Our starting design is a nanobody with no settled way of sitting on its target, a transcriptional regulator from Pseudomonadaceae. Every structure here, and every effect on binding, is a computed prediction rather than a measurement.

Here is the target: MEQSPIQKAVAVAGSQTALARALGCTPQNVQHMCATGSVPAKHVLKIEASTGVSRTELRPDLYPASSADHAQKIPLECQSEQTGNHAGRASSTGVAQ

And here is the starting nanobody: QVQLQESGGGLVQAGGSLRLSCTASGRTGPIIEMGWFRQAPGKEREFVATVNWVSGRTDYADSVKGRFTISRDNAKNTVYLQMNSLKPEDTAVYYCAARKFTPLGDSNEFAYWGQGTQVTVSS

The predicted pose of the binder on its target:
Amino acid sequence: MEQSPIQKAVAVAGSQTALARALGCTPQNVQHMCATGSVPAKHVLKIEASTGVSRTELRPDLYPASSADHAQKIPLECQSEQTGNHAGRASSTGVAQ
Amino acid sequence: QVQLQESGGGLVQAGGSLRLSCTASGRTGPIIEMGWFRQAPGKEREFVATVNWVSGRTDYADSVKGRFTISRDNAKNTVYLQMNSLKPEDTAVYYCAARKFTPLGDSNEFAYWGQGTQVTVSS
């Protein structure tokens, strides 16, 4: 048996409680989703955003995979955090890798 | 902090092929999605391809569908971009990008970026 999409989402989050926190719901709600394999429509997009498990896997009845060109991915106009583009090779003396 | 290191860029003739690699290191935690964006001089950075790390599902910009293939190796924290049938308009700096899970349910924006690798396609 393959792992269900909601179980994959829990694995990414590390626990049912962590996923519940990301969704703004109770851990018992997440446990119910895992037990039934059924993800309420209202959580599908948030689960996708939080864990990377796609909406088409979570609810294929609502989001057909074959017709789903996702909305264009938009890069940040400016970076929200420091990128790996800092001068790592220009580290000062005394810094060991 | 996640560091992304691209490799495989270079100069190639039109119709040729090139394979880019990007390896995540440092505090890699659960990566949710990785992929590639590109930016030509004087143009906006544009989406090229992504792969969902958990599901393996891929997504491509229309301009590269059928020519580019993204794949991943979860054990090595590495994503690959196979670029075939290259055209001069594919010339750009290609950036590896990633996003990770956070307990606060932040946006799905790509927050981690590599330094970029130049791809030049000559006619």

Residues are numbered sequentially along each chain, not by an antibody scheme. Mutations are always in the nanobody, and we compare each variant with the parent, meaning the best design so far.

## Variant 1: positions 55 and 101

Where S55P/F101V is made, this binder's predicted affinity slips. Proline constrains the CDR2 backbone, and valine replaces an aromatic ring in CDR3. Neither design docks convincingly, so we have no contacts to explain the drop.

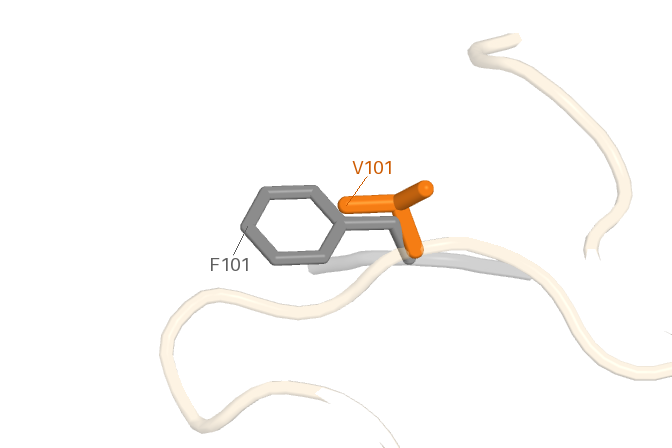
F101V, with the old side chain in gray and the new in orange; target residues would be blue, but none is close enough to draw. Throughout, dashed lines are the polar contacts of just the one model drawn; the text follows the consensus of the predictions, so the two can differ.

## Variant 2: positions 32 and 99

What is modeled in this case is I32L/R99Q, and it appears to impair binding. A greasy CDR1 side chain changes shape and CDR3 loses a positive charge. Without a reliable pose, the cause stays open.

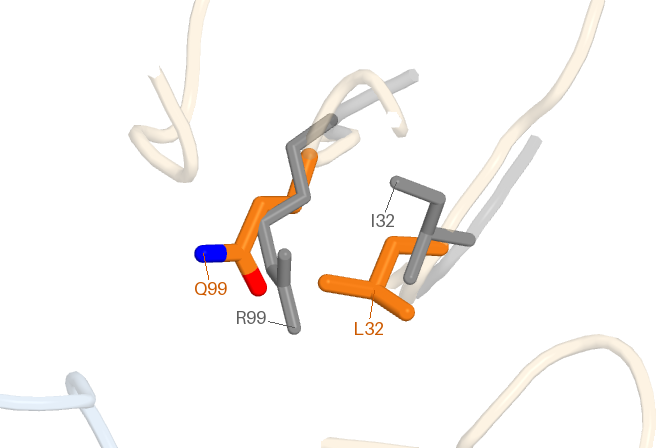
I32L/R99Q, with no target residue near enough to show.

## Variant 3: positions 102 and 103

Against the target, T102I/P103F makes for a worse predicted binder. CDR3 gains hydrophobic bulk and gives up a rigid proline, but we still have no trustworthy interface to interpret.

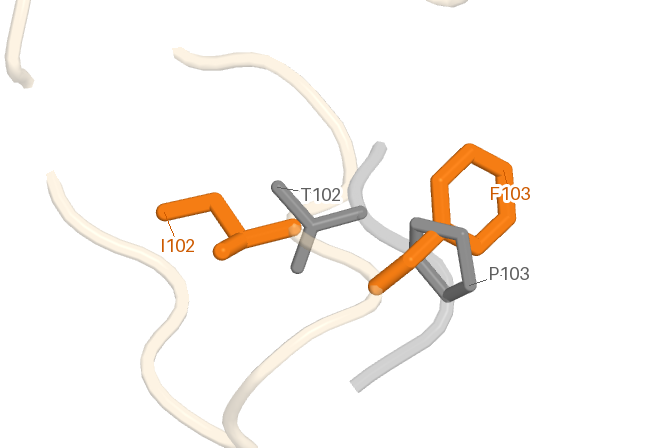
T102I/P103F, with no target residue within drawing range.

## Variant 4: positions 32 and 112

With I32V/Y112Q, predicted affinity is roughly preserved. We trim a carbon in CDR1 and swap a ring for an amide in CDR3. The placement remains uncertain, and we keep the parent.

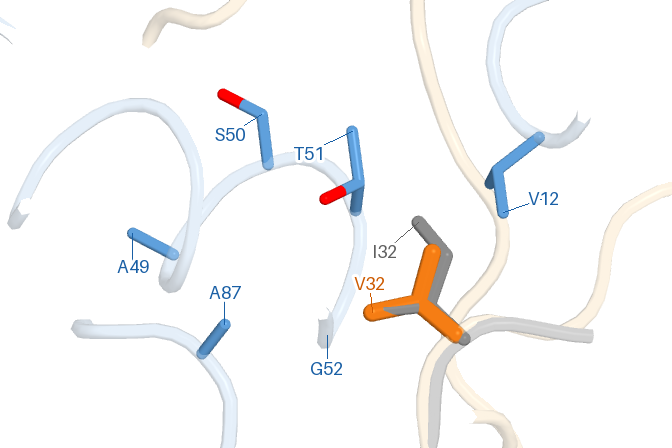
I32V, with target V12, A49, S50, T51 and G52.

## Variant 5: positions 59 and 109

Next we model D59F/E109Y, and it appears to leave binding about unaffected. Acids in CDR2 and CDR3 become aromatics, yet no definite binding mode emerges, so the parent stays.

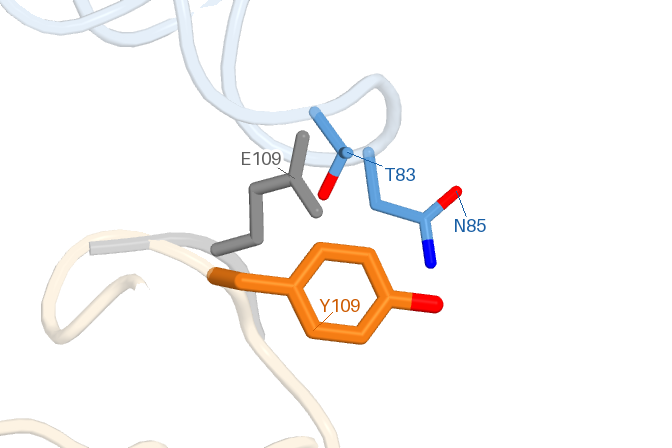
E109Y, with target T83 and N85.

## Variant 6: positions 32 and 59

I32K/D59F is predicted to make for a worse binder. D59F also appeared in the previous, neutral pair, which casts suspicion on the new CDR1 lysine. But neither mutation is isolated, and the docking is too uncertain to say more.

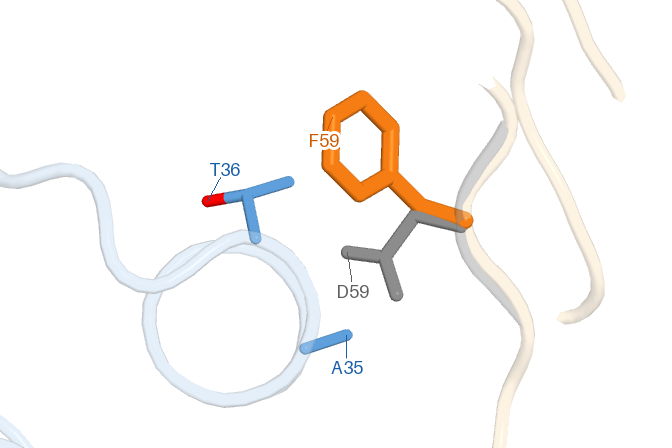
D59F, with target A35 and T36.

## Variant 7: positions 30 and 107

Where P30G/S107W is made, predicted affinity climbs, and this becomes the parent. Now we have a pose to read. In CDR3, W107 lies against the target's helical residues A22, K46, A49 and S50, while G30 in CDR1 just grazes target V12.

Small side chains and the hydrocarbon stem of a lysine offer a surface that a broad indole can cover and a serine cannot. That suggests an anchor, although the glycine may also help by loosening CDR1.

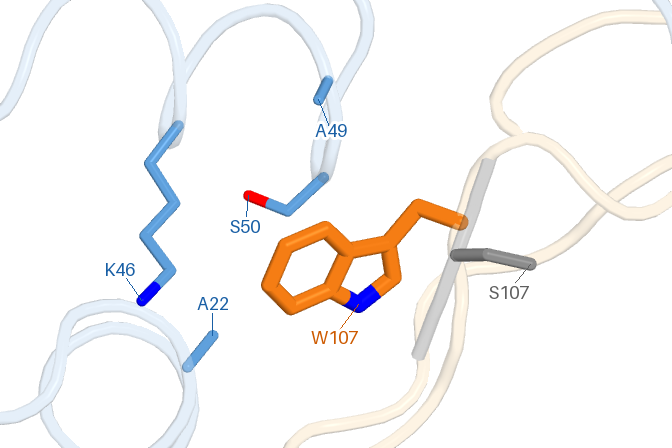
S107W, with target A22, K46, A49 and S50.

## Variant 8: positions 32 and 103

What we model here is I32V/P103T, and it appears to enhance binding, so we carry both forward. In CDR1, the isoleucine touched target S50 and T51; the valine keeps T51. In CDR3, the proline met target R21, and the threonine reaches A18 as well.

The nanobody also repositions: its L104 leaves target R21, and its N108 gains a hydrogen bond to the backbone of target Q72. Removing the proline may let CDR3 settle better, but we cannot divide the credit.

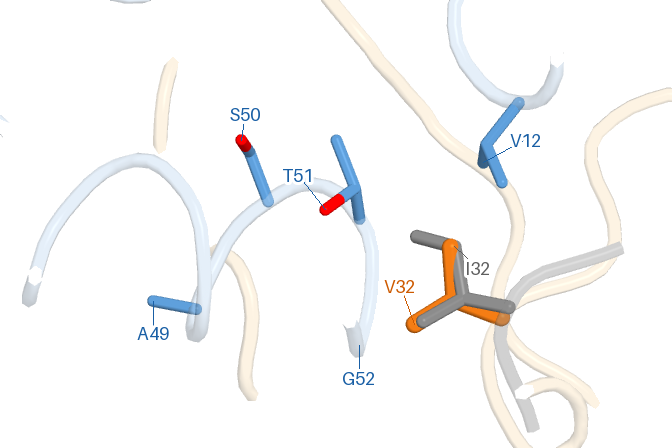
I32V, with target V12, A49, S50, T51 and G52.

## Variant 9: positions 54 and 101

Against the target, V54I/F101W makes for a much worse predicted binder. In the parent, F101 nestles among target A13, A18, L19, A22, S50 and T51, while V54 in CDR2 only brushes V12 and the T51 to V53 stretch. Both side chains grow, and the defined pose disappears. Tryptophan may not suit a hollow that fits phenylalanine.

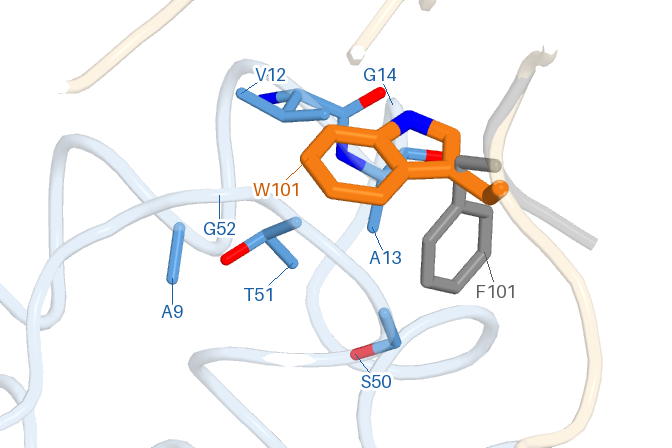
F101W overlaid on the parent's pose, with target V12, A13, S50 and T51 among the residues shown.

## Variant 10: positions 101 and 109

With F101H/E109Y, predicted affinity falls sharply, and the docking becomes unreliable. Histidine brings polar nitrogens to the largely nonpolar hollow that held F101, which is plausibly costly. But the nanobody's E109 rested against target I74 and L76, and a tyrosine could disturb that fit too.

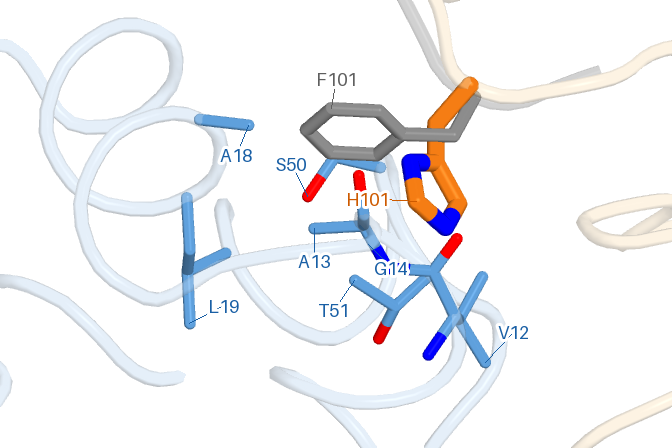
F101H overlaid on the parent's pose, with target A13, A18, L19, S50 and T51 among the residues shown.

## Variant 11: positions 33 and 107

Now we model E33R/W107S, and it appears to impair binding severely. E33 in CDR1 formed a salt bridge with target K73, and W107 covered the helical patch around A49. Neither replacement holds a lasting contact. As the nanobody moves, framework F37 loses target K73 and P75, and framework F47 loses K73. Reversing the charge beside a lysine and removing the indole could each do harm.

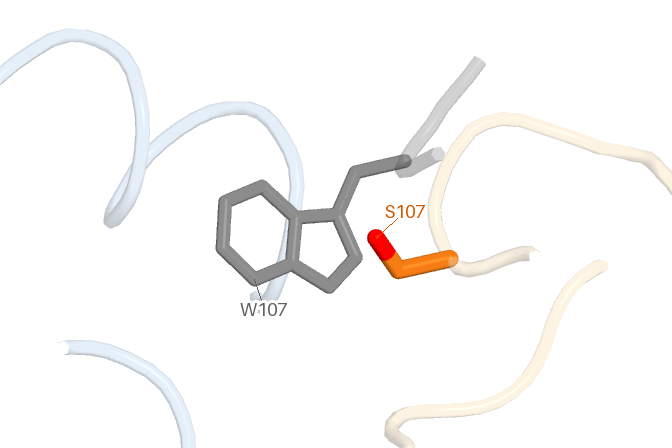
W107S, with no target residue close enough to appear.

## Variant 12: positions 50 and 55

T50M/S55A makes for a far weaker binder in the prediction, with no dependable pose. Both CDR2 residues had only glancing contacts, T50 with target K73 and S55 with target G52. Methionine might crowd that lysine, but such light contacts do not really explain the size of the loss.

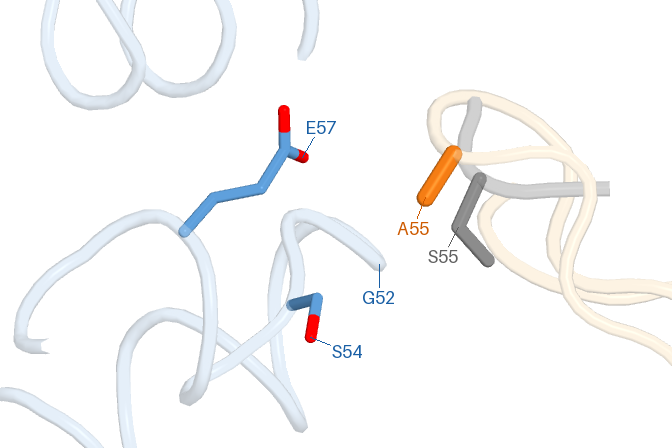
S55A, with target G52, S54 and E57.

## Variant 13: positions 59 and 108

Where D59Y/N108Y is made, computed affinity drops steeply. The parent's D59 lay against target K73 and formed a salt bridge with it. Its N108 hydrogen-bonded to the backbone of target Q72, and both touched I74 and paired with it main chain to main chain. With tyrosines, the pose is lost, probably because bulky rings cannot reproduce these short polar links.

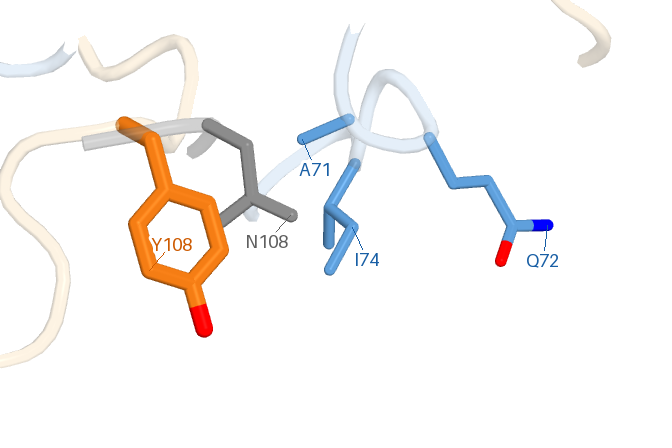
N108Y overlaid on the parent's pose, with target A71, Q72 and I74.

## Variant 14: positions 55 and 109

The modeled change here is S55I/E109S, and it appears to weaken binding greatly, leaving no clear placement. Isoleucine adds branched bulk where the serine skimmed target G52. At nanobody position 109, serine is probably too short to lie along target I74 and L76 as the glutamate did.

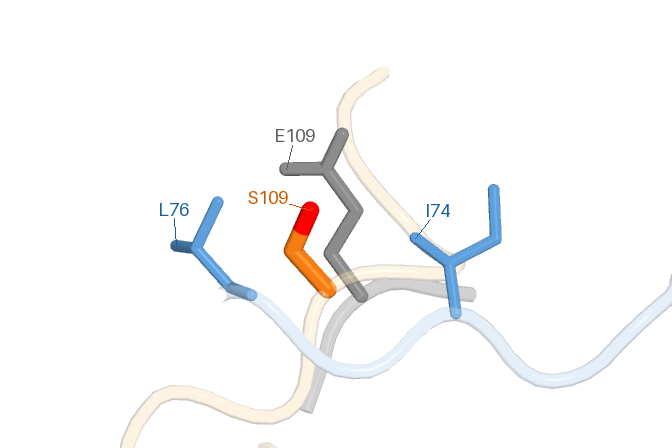
E109S overlaid on the parent's pose, with target I74 and L76.

## Variant 15: positions 55 and 106

Against the target, S55G/D106P makes for a far better predicted binder, and we adopt it as the parent. Position 55 gives up its faint touch on target G52, and position 106 has no persistent contact before or after. The pose adjusts, and the nanobody's N108 stops leaning on target I74.

So contacts do not explain the gain. Perhaps glycine permits a better CDR2 turn, or proline braces CDR3 just ahead of W107.

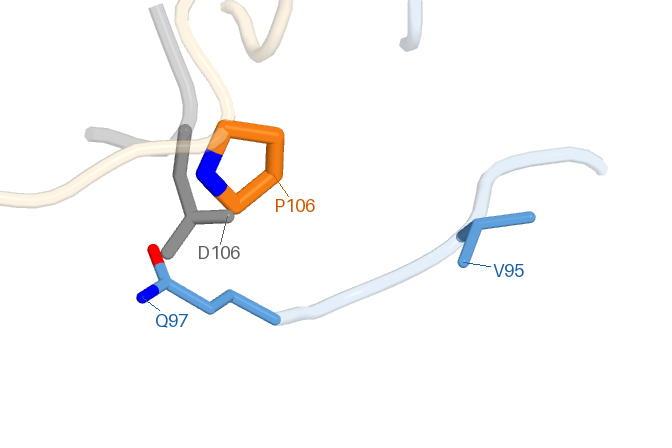
D106P, with target V95 and Q97.

## Variant 16: positions 55 and 110

With G55R/F110W, predicted affinity plunges, and the nanobody no longer docks clearly. F110 in CDR3 sat against target K73, with its backbone hydrogen-bonded to those of I74 and L76. A larger ring could push that pairing out of register. Arginine, meanwhile, replaces a glycine that made no stable contact but may have shaped CDR2.

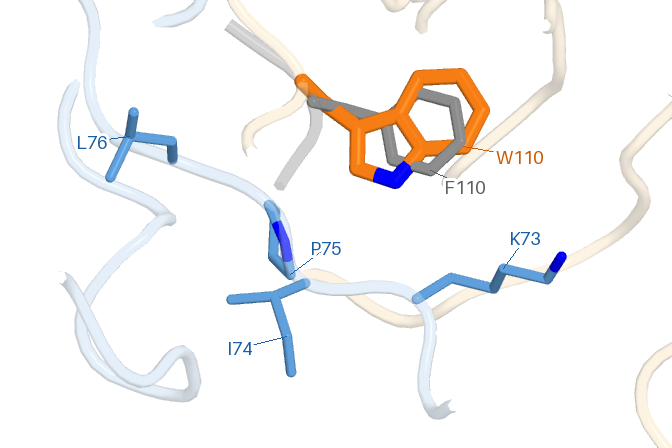
F110W overlaid on the parent's pose, with target K73, I74, P75 and L76.

## Variant 17: positions 101 and 110

What is modeled this time is F101S/F110E, and it appears to damage binding badly. Serine cannot fill the hollow by target L19. Glutamate might seem a good partner for target K73, but it removes the ring that lay against that lysine. No convincing pose survives, which fits a need for nonpolar bulk at one or both positions.

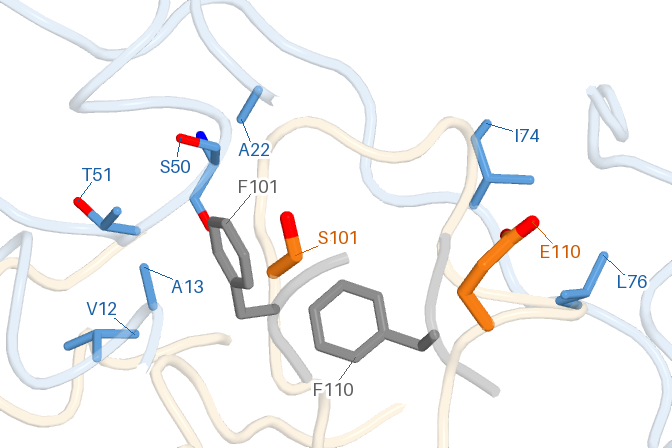
F101S/F110E overlaid on the parent's pose, with target A13, A22, S50, T51, I74 and L76 among the residues shown.

## Variant 18: positions 59 and 102

D59M/T102V is expected to make for a much poorer binder. Position 102 brushes target A22 either way. Position 59, however, trades its salt bridge with target K73 for a contact with V95. The binder shifts, its E33 loses its own bridge to K73, and its F37 leaves K73 and P75. The likely reading is that the aspartate helps hold this whole cluster together.

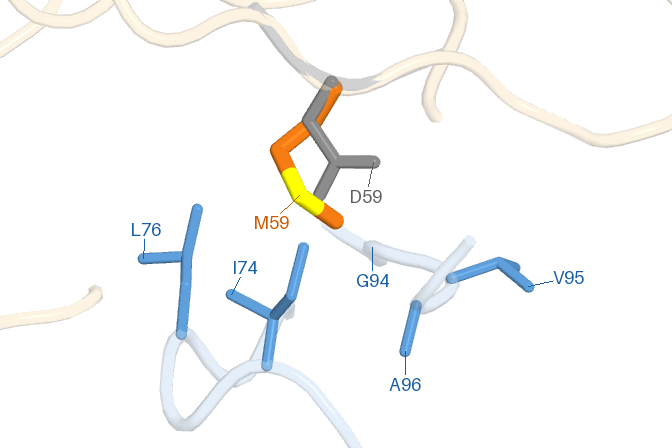
D59M, with target I74, L76, G94, V95 and A96.

## Variant 19: positions 30 and 107

Where G30S/W107P is made, predicted affinity falls a long way, and the pose becomes uncertain. G30 only grazed target V12, whereas W107 spanned target A22, K46, A49 and S50. Proline cannot cover that surface and may bend CDR3, so it is the likelier cause, though serine could also restrict CDR1.

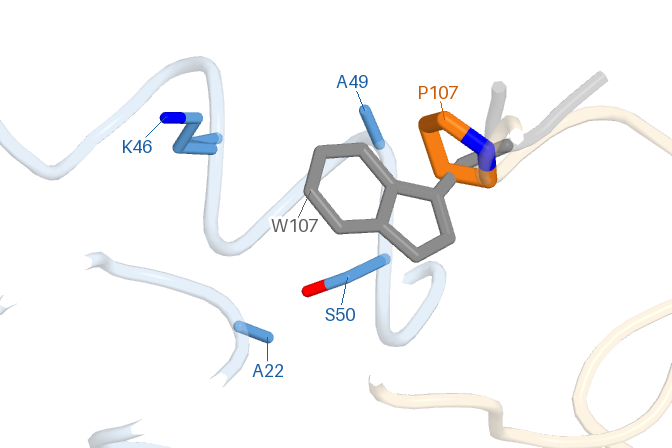
W107P overlaid on the parent's pose, with target A22, K46, A49 and S50.

## What the target asks for

The best design is variant 15, carrying P30G/I32V/S55G/P103T/D106P/S107W. It is predicted to bind far better than the start, with a confidently modeled interface.

Here is its sequence: QVQLQESGGGLVQAGGSLRLSCTASGRTGGIVEMGWFRQAPGKEREFVATVNWVGGRTDYADSVKGRFTISRDNAKNTVYLQMNSLKPEDTAVYYCAARKFTTLGPWNEFAYWGQGTQVTVSS

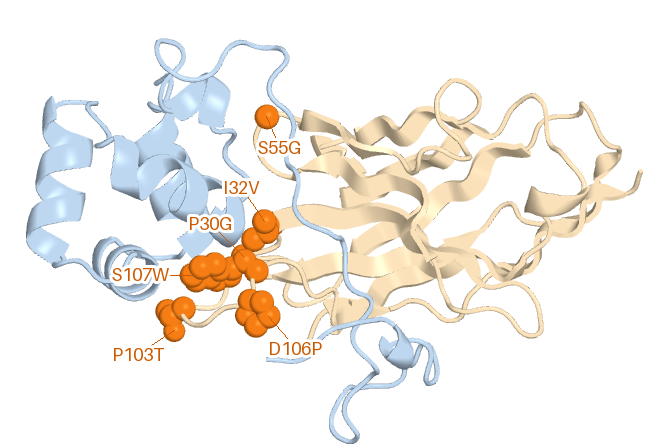
The whole final complex, with the target in pale blue, the nanobody in pale orange and the side chains that differ from the start as orange spheres.

The predictions favor a binder that holds two regions, though paired mutations make each individual preference an inference. On the target's helices, they favor phenylalanine at nanobody position 101, in the hollow by A13, A18 and L19, and tryptophan at 107, across A22, K46, A49 and S50. The nanobody's compact V32 and T103 line the edges, while its R99 and N52 hydrogen-bond to the backbones of target A49 and G52, respectively.

On the target's Q72 to C78 loop, they favor surrounding K73 with the nanobody's acids, E33 and D59, and its rings, F37, F47 and F110. The binder's N108, F110 and W113 hydrogen-bond to that loop's backbone, and its E109 has the length to lie along target I74 and L76. Glycine at binder position 55 and proline at 106 are favored together, possibly for loop shape.

What the predictions disfavor, once this pose is in place, is resizing the aromatic anchors or making them polar, removing the acids beside target K73, crowding the backbone pairing, and putting bulk at binder position 55.